Biochemist: The starting design is an antibody Fv against a PAS domain-containing protein from Ferrovibrio sp.

Target: MKLEKPILQQLQAYWEDKRGDRPYPGREDIDPLELRFIIGHLILVDIEPTPLRFRYRLFGTAIAQRQGFDMTGKYLDQHPWPDLAEMARQTYCEVMATSKPTLIRRHGLVSDGYVDHQSLILPLGHSQVDMIMAGVAFTPAAERHLS

Starting design: VH: EVKLHQSGAELVNPGASVKISCKAPGYTSKHSSTEWVKQRPGHGLEWIGEILPKSGLTNYNEKFKDKATFTADTSSNTAYMQLSSLTSDDSAVYYCAKSSLVYWGQGTTVTVSS VL: DIELTQSPSSMYASLGERVTITCKASQDINDFLNWFQQKPGKSPKTLIYHADKLVDGVPSRFSGSGSGQDYSLIISSLEFEDMGIYYCLQLYDDKVTFGGGTKLELK

Backbone model:
């Protein structure tokens, strides 16, 4: 997996360290006190199994600012942008099925312009994937204007 | 109980630089950022920024980006903050902290003489 | 920036009294809020992290509550050693910000 963004490289290293020999770490292996470096770019999703629903436990402030909408405490099926919601649902389902990290790259519009972004989507769980931890990294429009 | 040890007090001339150290115990998580905070009477507390020791990743408060420079030495579990071009406004107590600002160092007083 | 407004800025209280200090954030911060105490000339000592979790070794008379934008630190029965200044901080954003503090003095 080729990551370009340093904060995502660090998130992947953290996840690898926490899982050890297992396919993925459990939610209790993830210490919020160790995630300060990525907190504004972090998403945590609870997976509810019957019916299958995805609930956002954490929706980082940098992501919320870019989308113009904070999903914290809300379900994915309540997302106001159906195309984005369907893409996210497919990605989470893929991670559940493969039990492996997924890297997504996009060039897309956000609330304040066009930026590049990468997302690293990581499974958490025990006998099955029951939570998603994702990091979202992008080049803010303000920083690009300074170059 | 995590105990962070900072270097001692500094009395310096205007225009000089100072480098403050923050040593964490060897059992401290390698994934924990070292955060830096400034405190002056009447100005409250201000977050200066953070460094993640393993990768060297830094994030600076824009207010301090031309004032502070962070480095780290993972072999000694020590983070450093250098303050440059000191003025009287830089006279303060400087703290390091770890584990999302749960554990704090004892503070380093910097006094910029007139 | 996420602003934190503490109330009150100062207060007097008697030994044994229940004390409540509040911290209001300018937006939801999803329980990413710490409370710490600072006595004159001393370093900060964290009491509560993640809104309601007690740091090991902190007396059980301290507790935290709240969610969203509104958080409280509670001292169930004030003791002499509890005098000092109490601060909240948020770490929901990349940039950490602090409340203005609440000075707690004996009446």
């Amino acid at each position: 997996m080729k990551l370009e963004k340093p904060i995502l490289q660090q998130l992947q290293a953290y996840w690898e360290d926490k899982r050890g020999d297992r396919p993925y770490p459990g939610r209790e292996d993830i210490d919020p006190l160790e995630l300060r470096f990525i907190i504004g770019h972090l998403i945590l999703v609870d997976i509810e199994p019957t019916p299958l629903r995805f609930r956002y436990r954490l929706f980082g402030t940098a992501i919320a600012q870019r989308q113009g909408f904070d999903m914290t405490g809300k379900y994915l099926d309540q997302h106001p942008w159906p195309d984005l919601a369907e893409m996210a649902r497919q990605t989470y389902c893929e991670v559940m099925a493969t039990s492996k990290p997924t890297l997504i790259r996009r060039h897309g519009l956000v609330s304040d312009g066009y930026v590049d972004h990468q997302s690293l989507i990581l499974p958490l769980g025990h006998s099955q994937v029951d939570m998603i931890m994702a990091g979202v990294a992008f080049t803010p429009a303000a920083e690009r204007h300074l170059s | 109980e995590v105990k962070l040890h900072q270097s001692g007090a500094e009395l310096v001339n205007p225009g000089a630089s100072v480098k403050i150290s923050c040593k964490a115990p060897g059992y401290t998580s390698k994934h924990s950022s070292t955060e830096w905070v400034k405190q002056r009477p009447g100005h409250g507390l201000e977050w200066i920024g953070e460094i993640l020791p393993k990768s060297g990743l830094t994030n600076y408060n824009e207010k301090f980006k031309d004032k502070a420079t962070f480095t780290a030495d993972t072999s000694s579990n020590t983070a450093y903050m250098q303050l440059s071009s000191l003025t009287s406004d830089d006279s303060a107590v400087y703290y390091c902290a770890k584990s999302s600002l749960v554990y704090w160092g004892q503070g380093t007083t910097v006094t910029v003489s007139s | 920036d996420i602003e934190l407004t503490q109330s009150p800025s100062s207060m007097y209280a008697s030994l044994g009294e229940r004390v409540t200090i509040t911290c209001k954030a300018s937006q939801d911060i999803n329980d990413f809020l710490n409370w710490f105490q600072q006595k004159p000339g001393k370093s900060p000592k964290t009491l509560i992290y993640h809104a309601d979790k007690l740091v090991d070794g902190v007396p059980s008379r301290f507790s935290g509550s709240g969610s969203g934008q509104d958080y409280s630190l509670i001292i169930s029965s004030l003791e002499f050693e509890d005098m000092g200044i109490y601060y909240c901080l948020q770490l929901y954003d990349d940039k950490v910000t602090f409340g203005g503090g609440t000075k707690l003095e004996l009446k």

How does it sit?

Structural biologist: Numbering each chain sequentially, VH lies against the target's helices, from P6 to D17 and around L33 and E34. VH E35 and E50 form salt bridges with target R36, while VL reaches that arginine and the stretch from R57 to T61. All structures and outcomes here are computed, not measured, and real binding may differ.

Biochemist: VH H31, in CDR-H1, touches target Y14, D17 and E34 and hydrogen-bonds to D17. If I introduce H31L, does binding go down?

Structural biologist: Yes, predicted binding drops sharply. The mutant cannot be placed reliably on the target, so its contacts are unknown. Perhaps this partly acidic patch needs a flat ring with a polar edge.

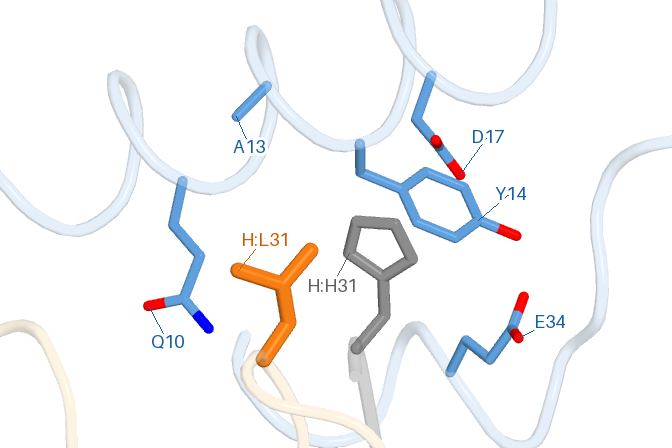
VH H31L near target Y14, D17 and E34, with the old side chain gray, the new one orange and target residues blue. Here and below, any dashes link polar atoms that lie close in one sampled model; some don't hold up in repeat predictions, and the text doesn't count them.

Biochemist: VL L91, in CDR-L3, leans against target R36. Can L91A be regarded as beneficial?

Structural biologist: Yes, it is predicted to help, and this mutant becomes the incumbent. The alanine's backbone hydrogen-bonds to R36, while VH L57 gains contact with target F37 and VL F32 with target P32. A smaller side chain probably lets the arginine settle against the loop.

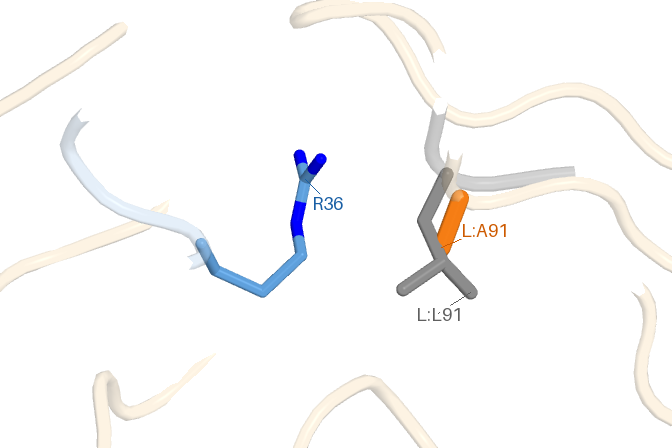
VL L91A beside target R36.

Biochemist: VL D93, in the same loop, hydrogen-bonds to target T61 and, through its backbone, to R36. Does D93M damage the interface?

Structural biologist: Yes, predicted binding suffers badly. Methionine keeps the backbone bond but merely touches T61, and VL N30 loses its bond to the target's R57 backbone. A long, greasy side chain may be hard to accommodate here.

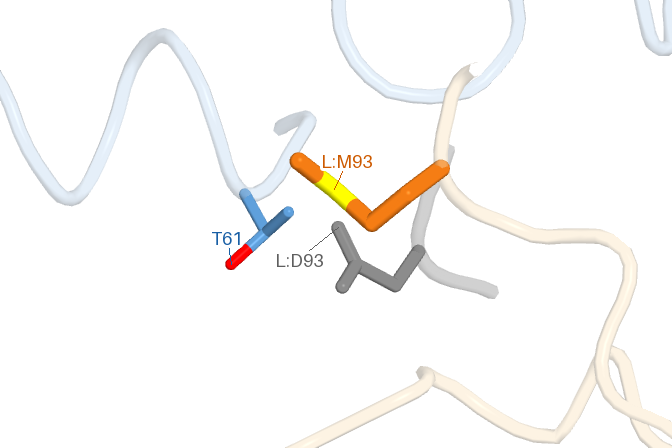
VL D93M beside target T61.

Biochemist: VH L52, in CDR-H2, rests against target Q10 and F37. What would you expect from L52F?

Structural biologist: Expect much weaker binding. Phenylalanine meets the same residues, but VH L57 leaves target F37, VH S100 leaves target L33, and the VL N30 bond disappears. The ring probably shifts the whole binder.

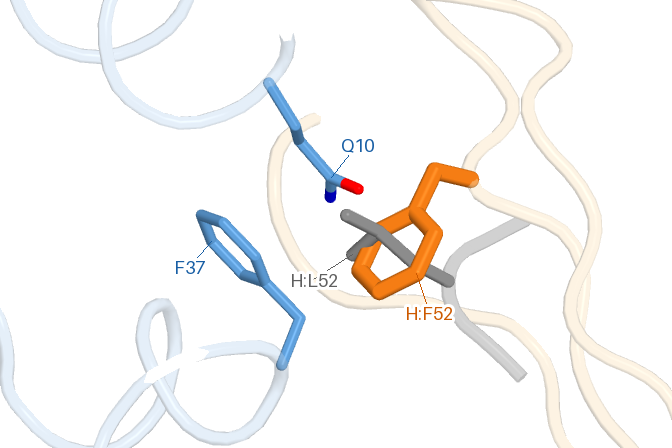
VH L52F with target Q10 and F37.

Biochemist: VH S99, in CDR-H3, touches target L33. Would S99I be a gain or a loss?

Structural biologist: A predicted loss. Isoleucine still touches L33, but VL A91 loses its bond to target R36. Although a hydrophobic side chain suits leucine chemically, its branched bulk may crowd this spot.

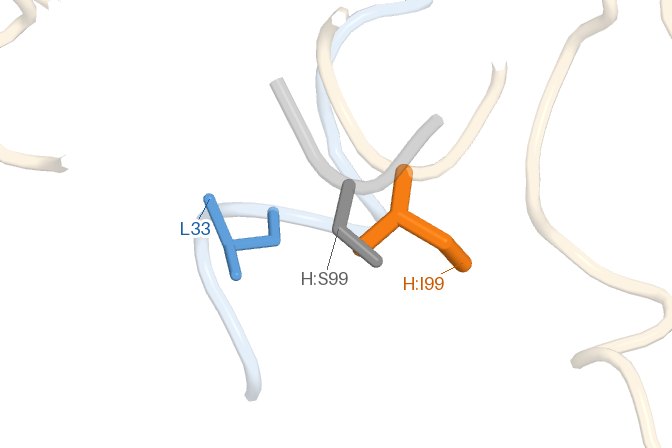
VH S99I beside target L33.

Biochemist: VL Y49, a framework residue, also lies against target L33. Is Y49H an upgrade?

Structural biologist: No, more of a sidegrade in the prediction, so tyrosine stays. Histidine keeps the contact, though the bond from VL A91 to target R36 goes. Either ring seems able to cover the leucine.

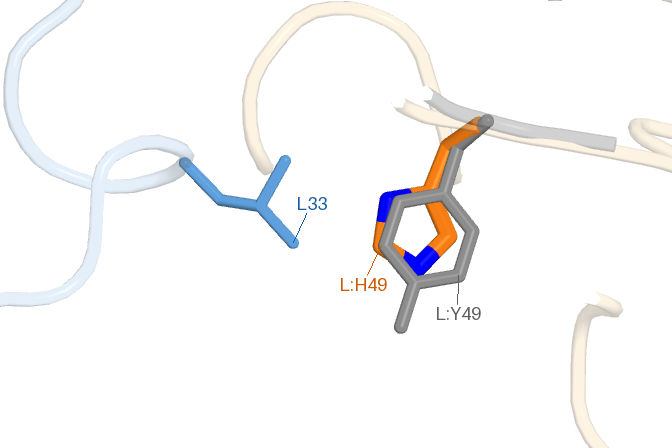
VL Y49H beside target L33.

Biochemist: Back to VH L52, against target Q10 and F37. Does binding go down with L52Y?

Structural biologist: Yes, it falls steeply in the prediction. Tyrosine adds contact with target R36 and a hydrogen bond to the F37 backbone, but VL N30 and D94 lose their bonds to the target's backbone. As with phenylalanine, bulk is the likely problem.

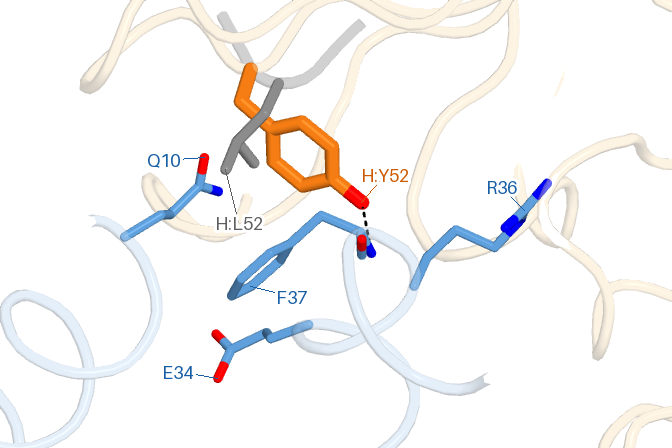
VH L52Y with target Q10, R36 and F37.

Biochemist: VH H31 still sits against target Y14, D17 and E34. Would H31Y be beneficial?

Structural biologist: Yes, the prediction improves, making this the incumbent, with VL L91A retained. Tyrosine touches all three but gives up the hydrogen bond to D17. Given the leucine result, an aromatic face probably matters more than that bond.

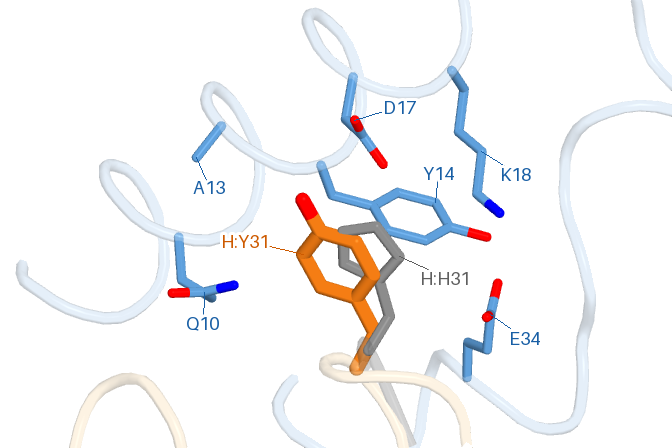
VH H31Y among target A13, Y14, D17 and E34.

Biochemist: VL Q27, in CDR-L1, only grazes target T61. Can you tell me whether Q27Y harms the interface?

Structural biologist: No, it likely benefits predicted binding, and the incumbent now carries it too. Tyrosine hydrogen-bonds to D70 in a target loop. Its long, rigid side chain probably delivers a hydroxyl to a carboxylate that glutamine misses.

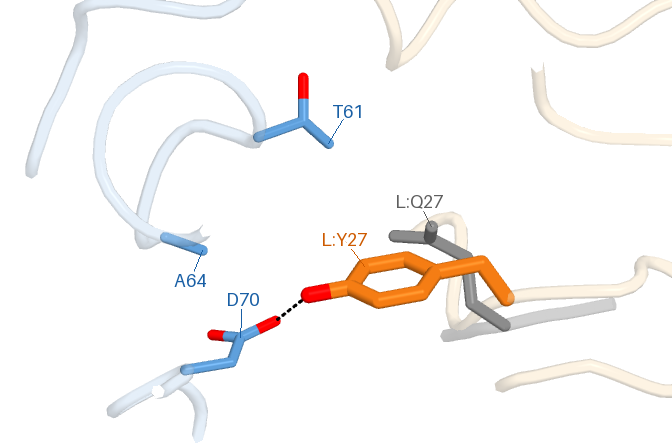
VL Q27Y with target T61, A64 and D70.

Biochemist: VL D94, in CDR-L3, hydrogen-bonds to the target's G40 backbone and, through its own backbone, to R36. What should I expect from D94E?

Structural biologist: Expect roughly unchanged binding, so aspartate stays. Glutamate keeps the R36 bond, touches G40 and hydrogen-bonds to target H41 instead. One polar contact apparently substitutes for another.

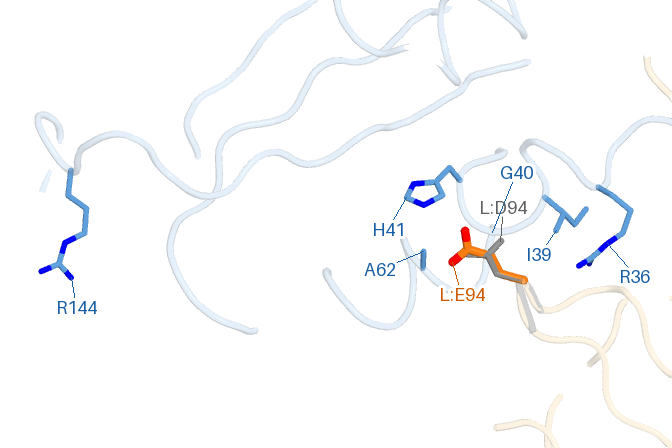
VL D94E with target R36, G40 and H41.

Biochemist: VL Y92, also in CDR-L3, contacts target L58 and T61 and hydrogen-bonds to the F59 backbone. Is Y92F a gain or a loss?

Structural biologist: Neither one, by the prediction, and the incumbent stands. Phenylalanine loses the bond, keeps the other contacts and adds target I39. The ring probably does most of the work on this hydrophobic patch.

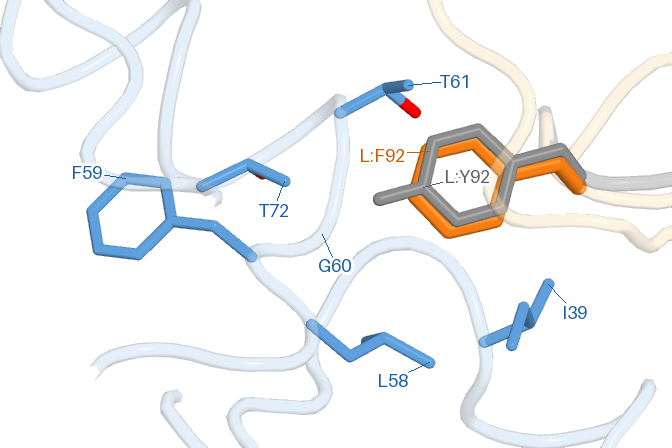
VL Y92F with target I39, L58, F59 and T61.

Biochemist: VL D93 still bonds to target T61 and R36. Would D93S be an upgrade?

Structural biologist: No, a predicted sidegrade, and it is not kept. Serine preserves the backbone bond to R36 and touches T61 without bonding. Charge and the T61 bond thus look dispensable, suggesting that methionine's trouble is size or greasiness.

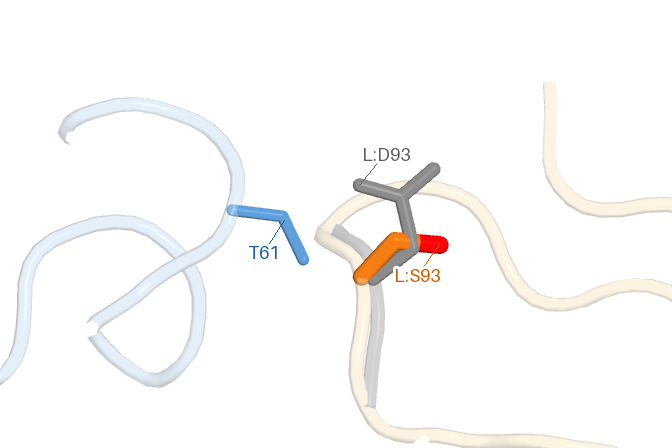
VL D93S beside target T61.

Biochemist: VH S55, in CDR-H2, hardly reaches target Q10. If I introduce S55L, does binding drop?

Structural biologist: No, predicted binding holds steady, and serine stays. Leucine does settle against Q10, but covering a polar side chain with a hydrophobic one probably earns little.

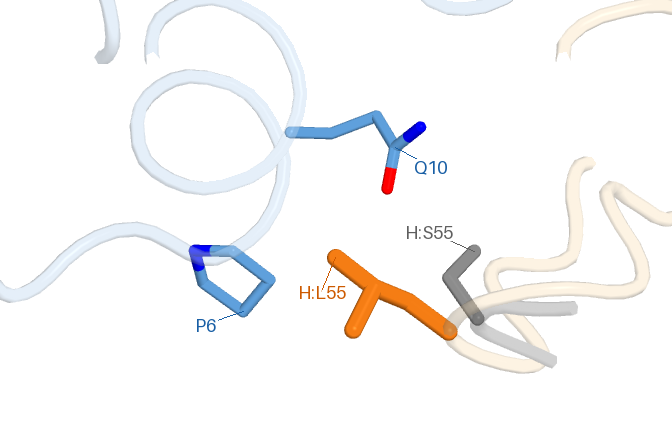
VH S55L near target P6 and Q10.

Biochemist: VH S100, in CDR-H3, touches target L33 and R36 in the incumbent. Can S100N be considered beneficial?

Structural biologist: No, it is inconsequential in the prediction and is not kept. Asparagine meets both residues, while VH V102 slips off L33. A slightly larger polar side chain seems tolerable but finds no new partner.

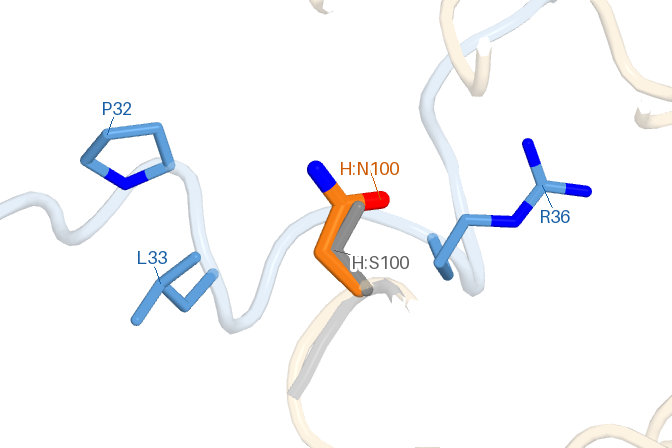
VH S100N with target P32, L33 and R36.

Biochemist: VH K30, in CDR-H1, forms a salt bridge with target D17 in the starting design but only brushes it in the incumbent. Does K30R damage the interface?

Structural biologist: No, predicted binding likely holds, and lysine stays. Arginine restores the salt bridge, but water may compete with that pairing enough to cancel the benefit.

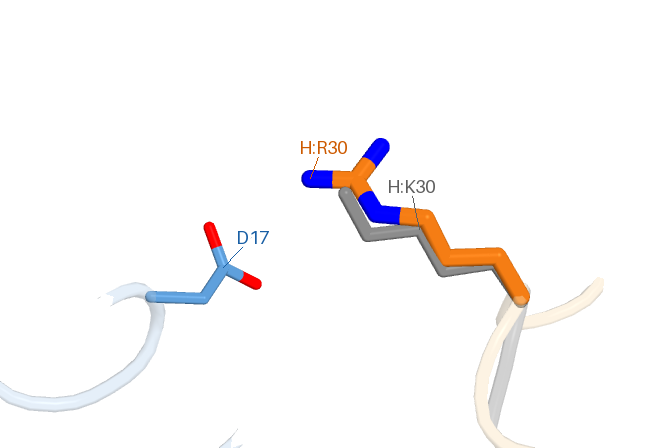
VH K30R beside target D17.

Biochemist: VH L52 still contacts target Q10 and F37. What would you expect from L52Y now that the incumbent includes VH H31Y and VL Q27Y?

Structural biologist: Expect weaker binding, though the penalty is smaller than before. Tyrosine again touches target R36 and bonds to the F37 backbone, but it leaves Q10, and VH S99 loses target L33. The ring still seems too large.

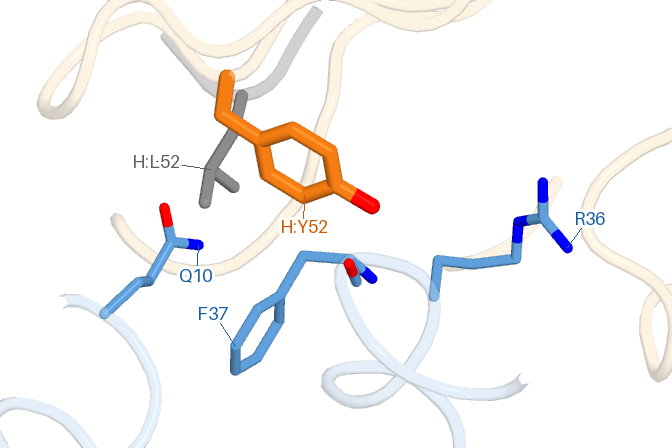
VH L52Y with target Q10, R36 and F37, in the later background.

Biochemist: Which design is best overall?

Structural biologist: The incumbent, VH H31Y + VL Q27Y + VL L91A. It has a confidently modelled interface and is predicted to bind far better than the starting design.

Final design: VH: EVKLHQSGAELVNPGASVKISCKAPGYTSKYSSTEWVKQRPGHGLEWIGEILPKSGLTNYNEKFKDKATFTADTSSNTAYMQLSSLTSDDSAVYYCAKSSLVYWGQGTTVTVSS VL: DIELTQSPSSMYASLGERVTITCKASYDINDFLNWFQQKPGKSPKTLIYHADKLVDGVPSRFSGSGSGQDYSLIISSLEFEDMGIYYCLQAYDDKVTFGGGTKLELK

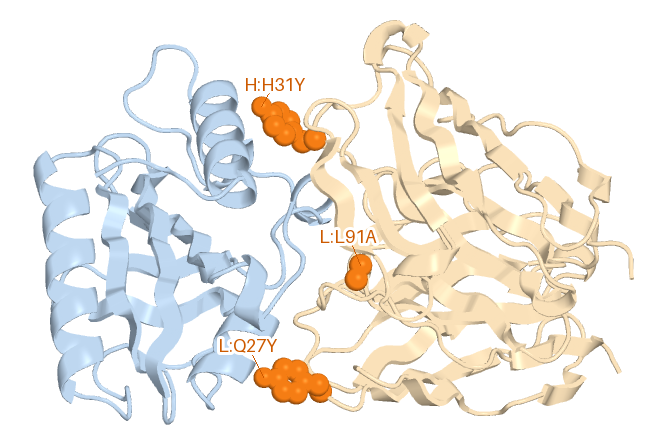
The final complex, with the target pale blue, the binder pale orange and the mutated side chains as orange spheres.

Biochemist: What does this target want from a binder?

Structural biologist: The predictions favor a binder that surrounds target R36 with the acids VH E35 and E50 and the backbone of VL 91, 93 and 94. Those acids are never varied, so their importance is inferred from contacts. Alanine is preferred to leucine at VL 91, and aspartate or serine suits VL 93.

They also favor aromatic rings at particular spots: tyrosine at VH 31 against target Y14, D17 and E34, tyrosine at VL 27 reaching target D70, and tyrosine or phenylalanine at VL 92 against target L58. Target F37 is best met by leucine at VH 52, and target L33 by a small residue at VH 99 and a ring at VL 49.

They disfavor aromatics at VH 52, isoleucine at VH 99, methionine at VL 93 and leucine at VH 31. Added contacts at VH 30 and 55 bring no predicted gain, and a new hydrogen bond seems to help only when its side chain fits without disturbing the rest.